The target is a PFL domain-containing protein.

Target sequence: MIPDKLIDDLERIGVYVIDVFDDYVEVSAESNEHLEYYPPFQNDPYVSRELQDLMDDYDCYLEWYNAGIAHITLDY

Starting nanobody, numbered sequentially along the chain: QVQLQESGGGLVQPGGSLRLSCAASGLVDSASWMSWYRQAPGKERELVATTRGLINITQYADSVKGRFTISRDNAKNTVSLQMNSLKPEDTAVYYCNLRRTADYELVDYWGQGTQVTVSS

Co-folded model of the target and the binder:
């Protein structure tokens, strides 16, 4: 179950939540500072330290659906 | 459609300074990346500096850290590169780039390039 507090914390740091499912949150990767699928400075997608720390606190991990959409999934 | 126009290149002695400027025509949002790349003869184009306008995220190539400063003016749709303590190895054509995602696809726009030559 996705905790309500995780959703609140994501929105507080500026991650737009598109939809909430039982075991993952669908978030926008467009126009935010925490996610970039095509960063100029590396070949792999970018996730900010702030978002990574938040996901670590909730035992979540991120999977990219496409360049504009990511899923934050409970890791258990 | 976005068009990019670089200016400010030239010939300078080692230890000197130059300021490159890049003006964008068209719609540029603050979430896009504006970057400077450079390419020396016989080498691959490399990222020199990049900035994202929303939250002032910047990254520099290790070889230019402390010497180059990228700055962005969103109101004028311009990005600049202040290049100090120039070395002969900085000699290259410098390209302005704008990168964004449109409809989930990568879109890159490139300028024509401006030559920077550092020679005694």
């Amino acid at each position: 179950m996705i905790p309500d507090k995780l959703i609140d914390d994501l929105e507080r740091i500026g991650v737009y939540v598109i939809d909430v499912f039982d075991d993952y949150v669908e978030v926008s990767a467009e126009s935010n500072e925490h996610l970039e699928y095509y960063p100029p400075f590396q070949n792999d997608p970018y996730v900010s330290r702030e978002l990574q720390d938040l996901m670590d606190d909730y035992d979540c991990y991120l999977e990219w659906y496409n360049a504009g959409i990511a899923h934050i999934t409970l890791d258990y | 459609q976005v068009q990019l126009q670089e200016s400010g290149g030239g010939l300078v002695q080692p230890g000197g300074s130059l300021r490159l400027s890049c003006a964008a025509s068209g719609l540029v949002d603050s979430a896009s990346w504006m970057s400077w790349y450079r390419q020396a003869p016989g080498k691959e184009r490399e990222l020199v500096a990049t900035t994202r306008g929303l939250i002032n995220i910047t990254q520099y190539a290790d070889s230019v850290k402390g010497r180059f400063t990228i700055s962005r003016d969103n109101a004028k749709n311009t990005v600049s590169l202040q290049m100090n303590s120039l070395k002969p190895e900085d000699t290259a054509v410098y390209y302005c780039n704008l990168r964004r995602t449109a409809d989930y696809e990568l879109v890159d726009y490139w300028g024509q390039g401006t030559q920077v030559t550092v020679s005694s």

All structures and binding outcomes here are computational predictions, not measurements.

## Round 1: S35N

The edit S35N is in the binder's CDR1, where serine only grazes the target's P40. Following S35N, the binder is predicted to bind about as strongly as before. Asparagine rests against P40, while the binder's R99 stops packing on the target's Y38. The two changes may offset each other, and the starting design remains the template.

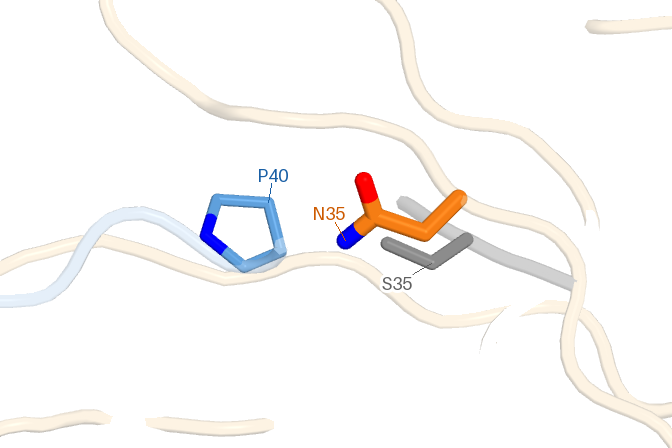
S35N beside the target's P40, with the old side chain gray, the new one orange and the target blue. Dashes in these pictures mark polar contacts in a single prediction; the text goes by what most predictions agree on, which may be fewer bonds.

## Round 2: R52I and T101E

In CDR2, R52 forms a salt bridge with the target's E36 and hydrogen-bonds to the backbone of N32. In CDR3, T101 lies against the target's A67. Variant R52I/T101E behaves as a compromised binder in the model and is dropped. It has no reliable modelled placement, so its contacts are unknown. Removing a positive charge and adding a negative one may be costly against this acidic surface, but either edit could be responsible.

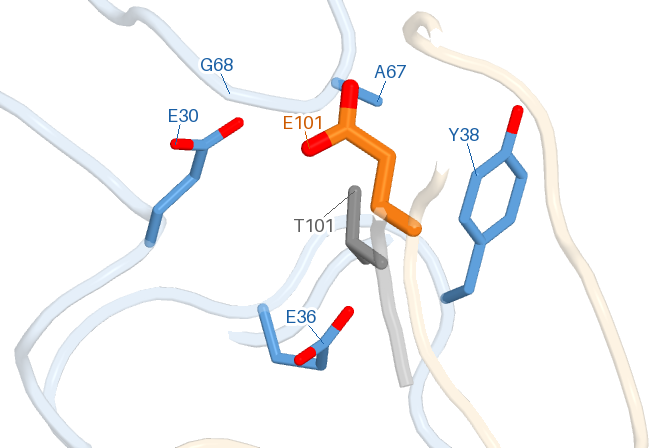
T101E with the target's E30, E36, Y38, A67 and G68.

## Round 3: I57L

The CDR2 residue I57 makes only glancing contact with the target's E33. Once I57L is made, the predicted interaction is preserved at about the template's level. Leucine, which branches one carbon farther from the backbone, lies against the target's F41 and Y46. These hydrophobic contacts bring no evident gain, and the edit is not kept.

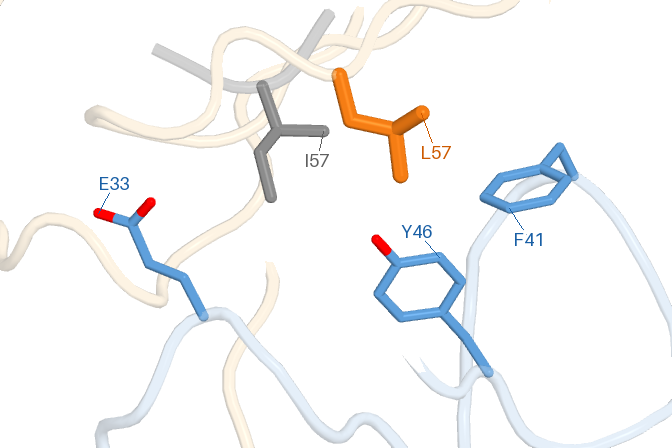
I57L with the target's E33, F41 and Y46.

## Round 4: Y104L and L106I

Both edits are in CDR3. Y104 spreads across the target's E30, N66, G68 and I69, and L106 leans on its Y38. Following Y104L and L106I, predicted binding is about as strong as before. L104 touches the target's N66 and A67, I106 stays on Y38, and the binder's R99 loses its packing there. The aromatic ring at 104 seems dispensable, at least in this pairing. The template is unchanged.

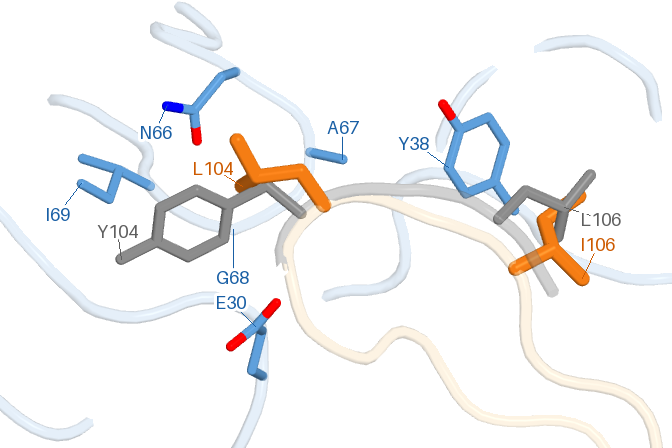
Y104L and L106I with the target's E30, Y38, N66, A67, G68 and I69.

## Round 5: Y104E

This edit puts an acid in place of the tyrosine that covers the target's E30, N66, G68 and I69. Variant Y104E is predicted to be an improved binder and becomes the template. Glutamate still packs against N66, G68 and I69. It adds a hydrogen bond to N66, and its backbone forms another with E30. The gain probably comes from adding these polar interactions while retaining most of the packing.

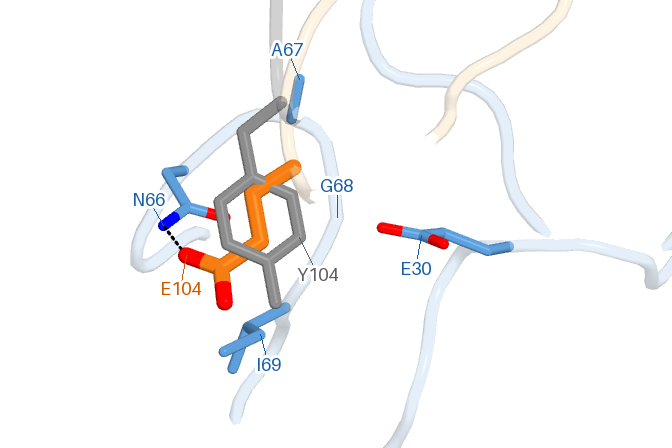
Y104E with the target's E30, N66, A67, G68 and I69.

## Round 6: R52L and L106P

In the current template, R52 hydrogen-bonds to the target backbone at N32, E33 and L35, packs against E33 and pairs with E36. The binder's L106 rests on the target's Y38. Once R52L and L106P are made, the predicted interaction is undermined, and neither is kept. The model cannot settle on a placement. Leucine's side chain offers no hydrogen bonds to this polar loop, and proline could distort CDR3, but the two effects cannot be separated.

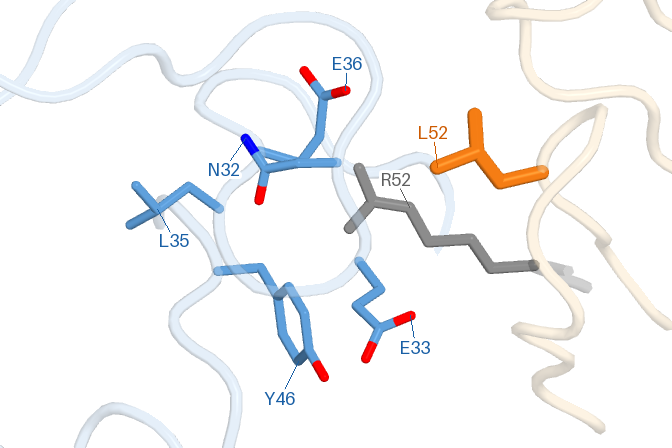
R52L with the target's N32, E33, L35, E36 and Y46.

## Round 7: N56Q and R99Y

N56 in CDR2 hardly reaches the target's E33. R99 in CDR3 lies against the target's Y38 and hydrogen-bonds to its backbone. Following N56Q and R99Y, the binder is expected to bind far more weakly, so the template stands. No dependable structure emerges. R99Y is the likelier cause, since it replaces a well-engaged, flexible, positive side chain with a rigid neutral ring, though N56Q may contribute.

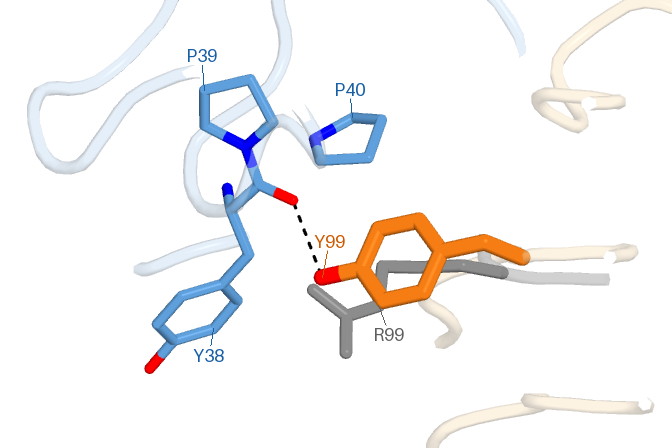
R99Y with the target's Y38, P39 and P40.

## Round 8: E104D

This edit shortens the binder's E104, which hydrogen-bonds with the target's E30 and N66 and packs against N66, G68 and I69. Variant E104D is modelled as a compromised binder and is set aside. Its position on the target is uncertain. Because the charge is unchanged, length is the likely issue: aspartate may be too short to reach N66 while packing as glutamate does.

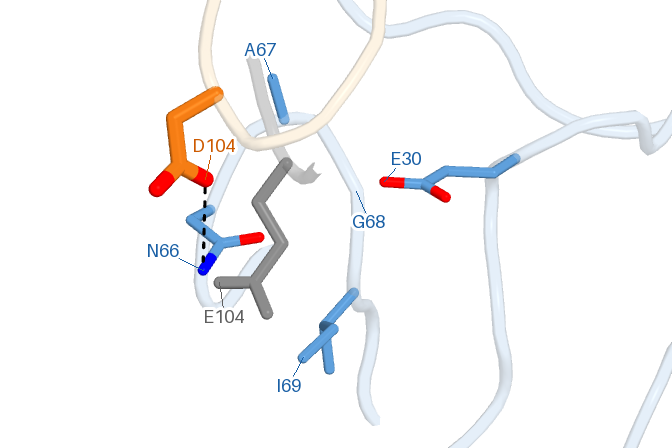
E104D with the target's E30, N66, A67, G68 and I69.

## Round 9: Q59F and T101V

Q59 in CDR2 lies against the target's F41, and T101 in CDR3 now touches its E30 and A67. Once Q59F and T101V are made, the predicted interaction is strengthened, and both enter the template. Each new residue keeps its predecessor's partners, although the binder's T50 loses a contact with F41. Phenylalanine offers F41 an aromatic neighbor, and valine replaces threonine's hydroxyl with a methyl beside A67. Better hydrophobic matching is a plausible explanation, but neither edit can be credited alone.

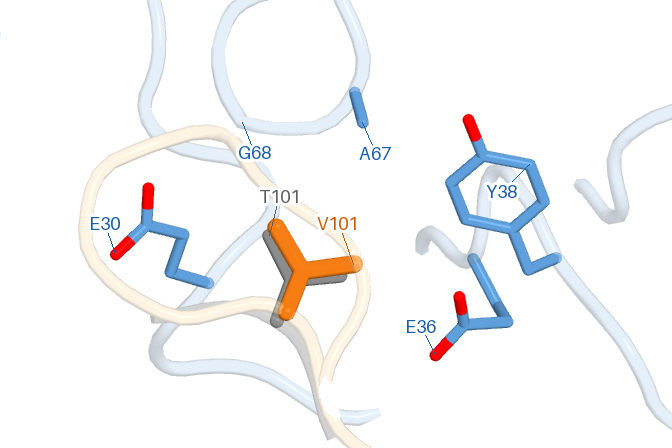
T101V with the target's E30, E36, Y38, A67 and G68.

## Round 10: R52H and I57V

Both CDR2 edits introduce smaller residues. R52 holds the target's E36 in a salt bridge and hydrogen-bonds to the backbone of N32, E33 and L35, while I57 now touches the target's Y46. Following R52H and I57V, the binder is predicted to bind far more strongly, and this variant becomes the template.

H52 only brushes N32 and E36, and the backbones of the binder's L54 and I55 lose hydrogen bonds to E33. Packing grows, however. V57 reaches both F41 and Y46, and the binder's W33, T50 and L54 gain contacts with the target's P39, F41 and S31, respectively. The smaller side chains may together let the loops seat more snugly. The salt bridge is evidently not essential, so its loss alone is an incomplete explanation for rounds 2 and 6.

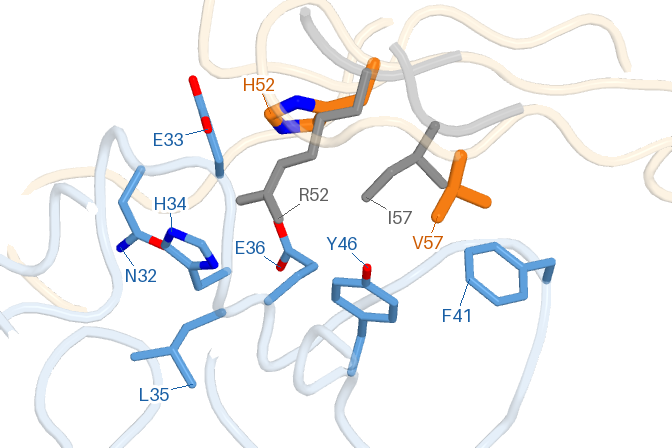
R52H and I57V with the target's N32, E33, H34, L35, E36, F41 and Y46.

## Round 11: V57W and L106V

The binder's V57 sits against the target's F41 and Y46, and L106 against its Y38. Variant V57W/L106V is predicted to be a severely compromised binder and is discarded. V106 still meets Y38, tryptophan adds contacts with E33 and E36, and the binder's I55 picks up S31 and N32. Meanwhile, the binder's A31, W33 and T50 lose the target's S31, P39 and F41, respectively. The bulky ring may push the binder out of its close fit, though the shorter residue at 106 could also matter.

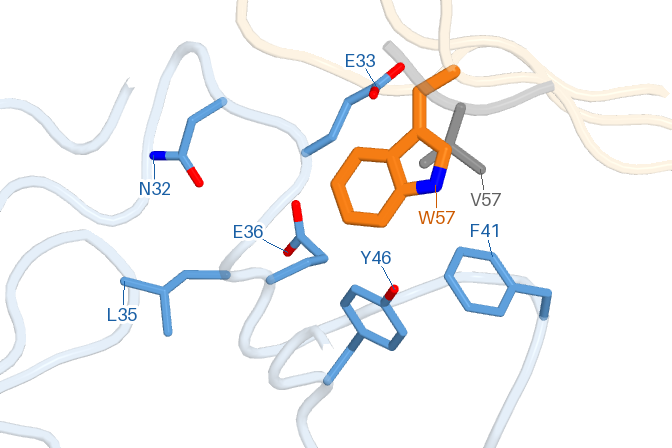
V57W with the target's N32, E33, L35, E36, F41 and Y46, with the old binder laid onto the new pose.

## Round 12: W33R

In CDR1, W33 hydrogen-bonds to the target's E36 and packs against E36, P39, P40 and F41. Once W33R is made, the predicted interaction is badly undermined, and the template keeps its tryptophan. The variant cannot be placed with confidence. Arginine could in principle pair with E36, but it probably cannot replace a broad, flat ring against two prolines and a phenylalanine.

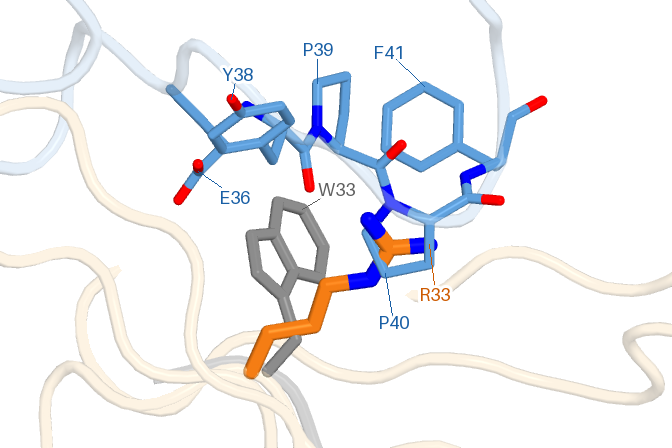
W33R with the target's E36, Y38, P39, P40 and F41, with the variant laid onto the template's pose.

## Round 13: W33V

Here a small hydrophobic residue replaces the same tryptophan, which spans the target's E36, P39, P40 and F41. Following W33V, the binder is expected to bind far more weakly, and the edit is rejected. Again there is no trustworthy placement. Valine cannot donate the hydrogen bond and would cover much less surface. Together with W33R, this suggests that neither a hydrogen-bond donor nor hydrophobicity alone is enough here.

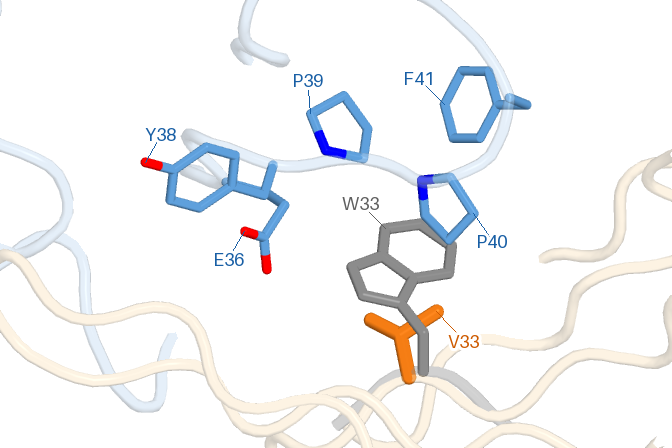
W33V with the target's E36, Y38, P39, P40 and F41, with the variant laid onto the template's pose.

## Round 14: F59Y and R99Y

The binder's F59 rests on the target's F41, while R99 packs against the target's Y38 and hydrogen-bonds to its backbone. Variant F59Y/R99Y behaves as a compromised binder in the model and is not kept. Y59 stays on F41, and Y99 retains both interactions with Y38 while adding P40. Elsewhere, the binder's T50 loses F41 and E104 loses G68. Both variants containing R99Y fare worse, hinting that its positive charge suits this acidic target, but neither tests that edit alone.

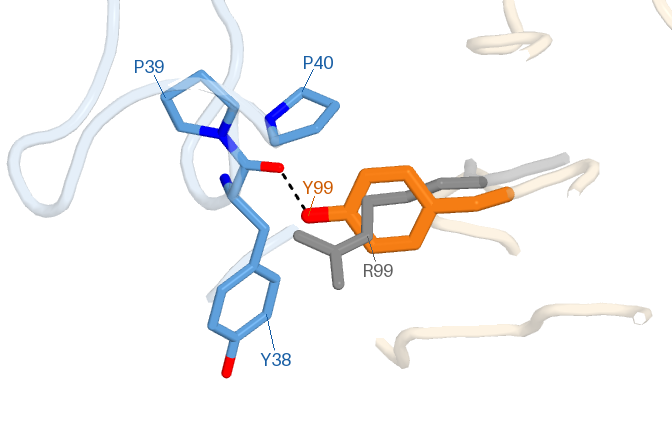
R99Y with the target's Y38, P39 and P40.

## Round 15: D103G and L106V

In CDR3, D103 only skims the target's E30, and L106 packs against its Y38. Once D103G and L106V are made, the predicted interaction is greatly undermined, so the template stands. G103 lightly touches E30 and G68, and V106 remains on Y38. The binder's E104 loses its backbone hydrogen bond to E30 and its contact with G68, and R99 stops packing on Y38. Glycine may loosen the loop that positions E104. However, L106V also appears in the steep decline of round 11 and is equally suspect.

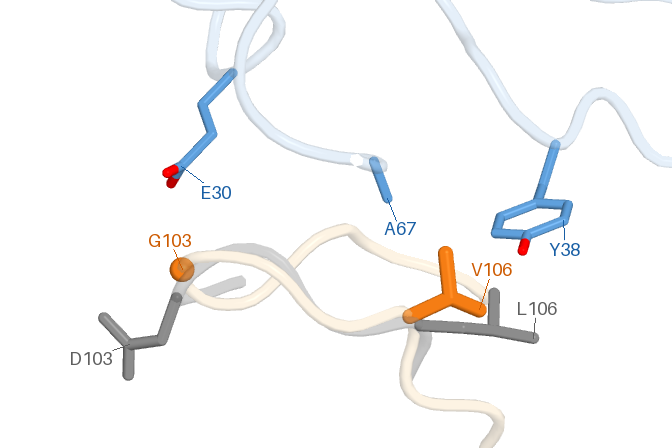
D103G and L106V with the target's E30, Y38 and A67.

## Round 16: S35D and I55V

The binder's S35 just reaches the target's P40, and I55 in CDR2 lies against its E33 and Y46. Following S35D and I55V, predicted binding is far weaker, and both edits are dropped. D35 packs against P40, V55 keeps E33 but loses Y46, and the binder's R99 shifts its packing from Y38 to P40. Since the similarly sized asparagine is tolerated in round 1, a negative charge beside the nonpolar proline may be costly. The lost Y46 contact could matter too.

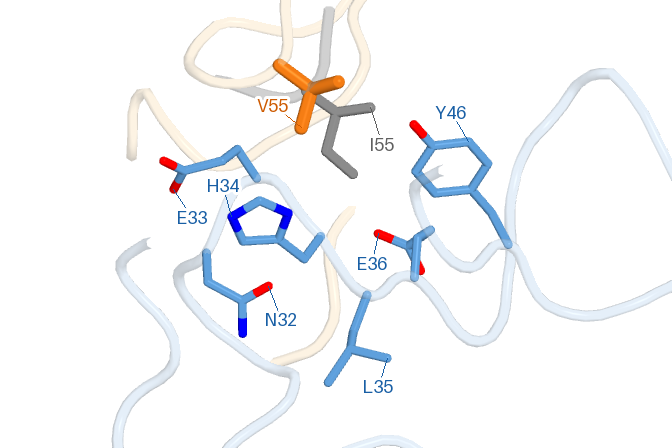
I55V with the target's N32, E33, H34, L35, E36 and Y46.

## Round 17: D103E

This edit lengthens the binder's D103, which has only marginal contact with the target's E30. Variant D103E is predicted to be roughly equivalent to the template and is not adopted. Glutamate also just grazes E30, suggesting that the length of this peripheral acid matters little.

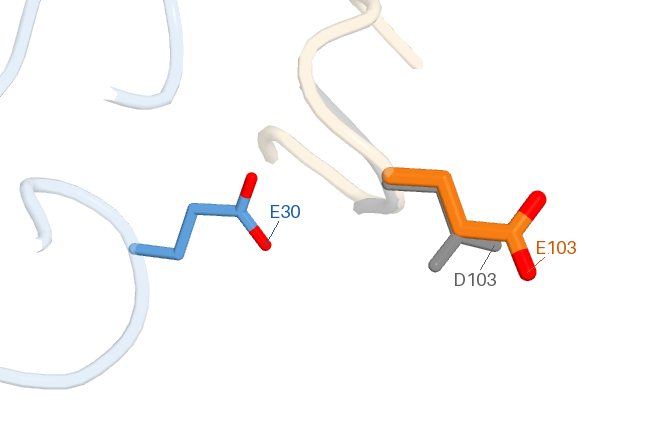
D103E beside the target's E30.

## What the predictions favor

The best design is the round 10 template, carrying R52H, I57V, Q59F, T101V and Y104E. It has a confidently modelled interface and is predicted to bind far better than the starting nanobody.

Final sequence: QVQLQESGGGLVQPGGSLRLSCAASGLVDSASWMSWYRQAPGKERELVATTHGLINVTFYADSVKGRFTISRDNAKNTVSLQMNSLKPEDTAVYYCNLRRVADEELVDYWGQGTQVTVSS

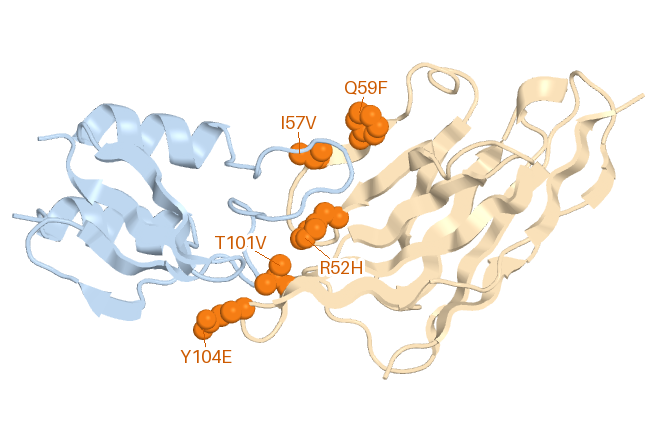
The final complex, with the target pale blue, the binder pale orange and side chains that differ from the start as orange spheres.

The predictions favor close hydrophobic packing around the target's P39, P40, F41 and Y46. The binder's W33 is central, supplying a broad ring and a hydrogen bond to the target's E36. The binder's L47, T50, I55, V57 and F59 complete this patch, while A31 and L54 cover the neighboring target loop from S31 to E33. Histidine at 52 with a compact valine at 57 is preferred to the original pair, even at the cost of a salt bridge.

In CDR3, the predictions favor arginine at 99 and leucine, or perhaps isoleucine, at 106 against the target's Y38. A small nonpolar residue suits 101 beside the target's A67, and glutamate at 104 has the reach to hydrogen-bond with its N66.

The clearest changes to avoid are replacing W33 and shortening E104, both tested alone. Paired edits also argue, less conclusively, against acids at 35 or 101, isoleucine or leucine at 52, valine at 55, tryptophan at 57, tyrosine at 99, glycine at 103, and valine or proline at 106.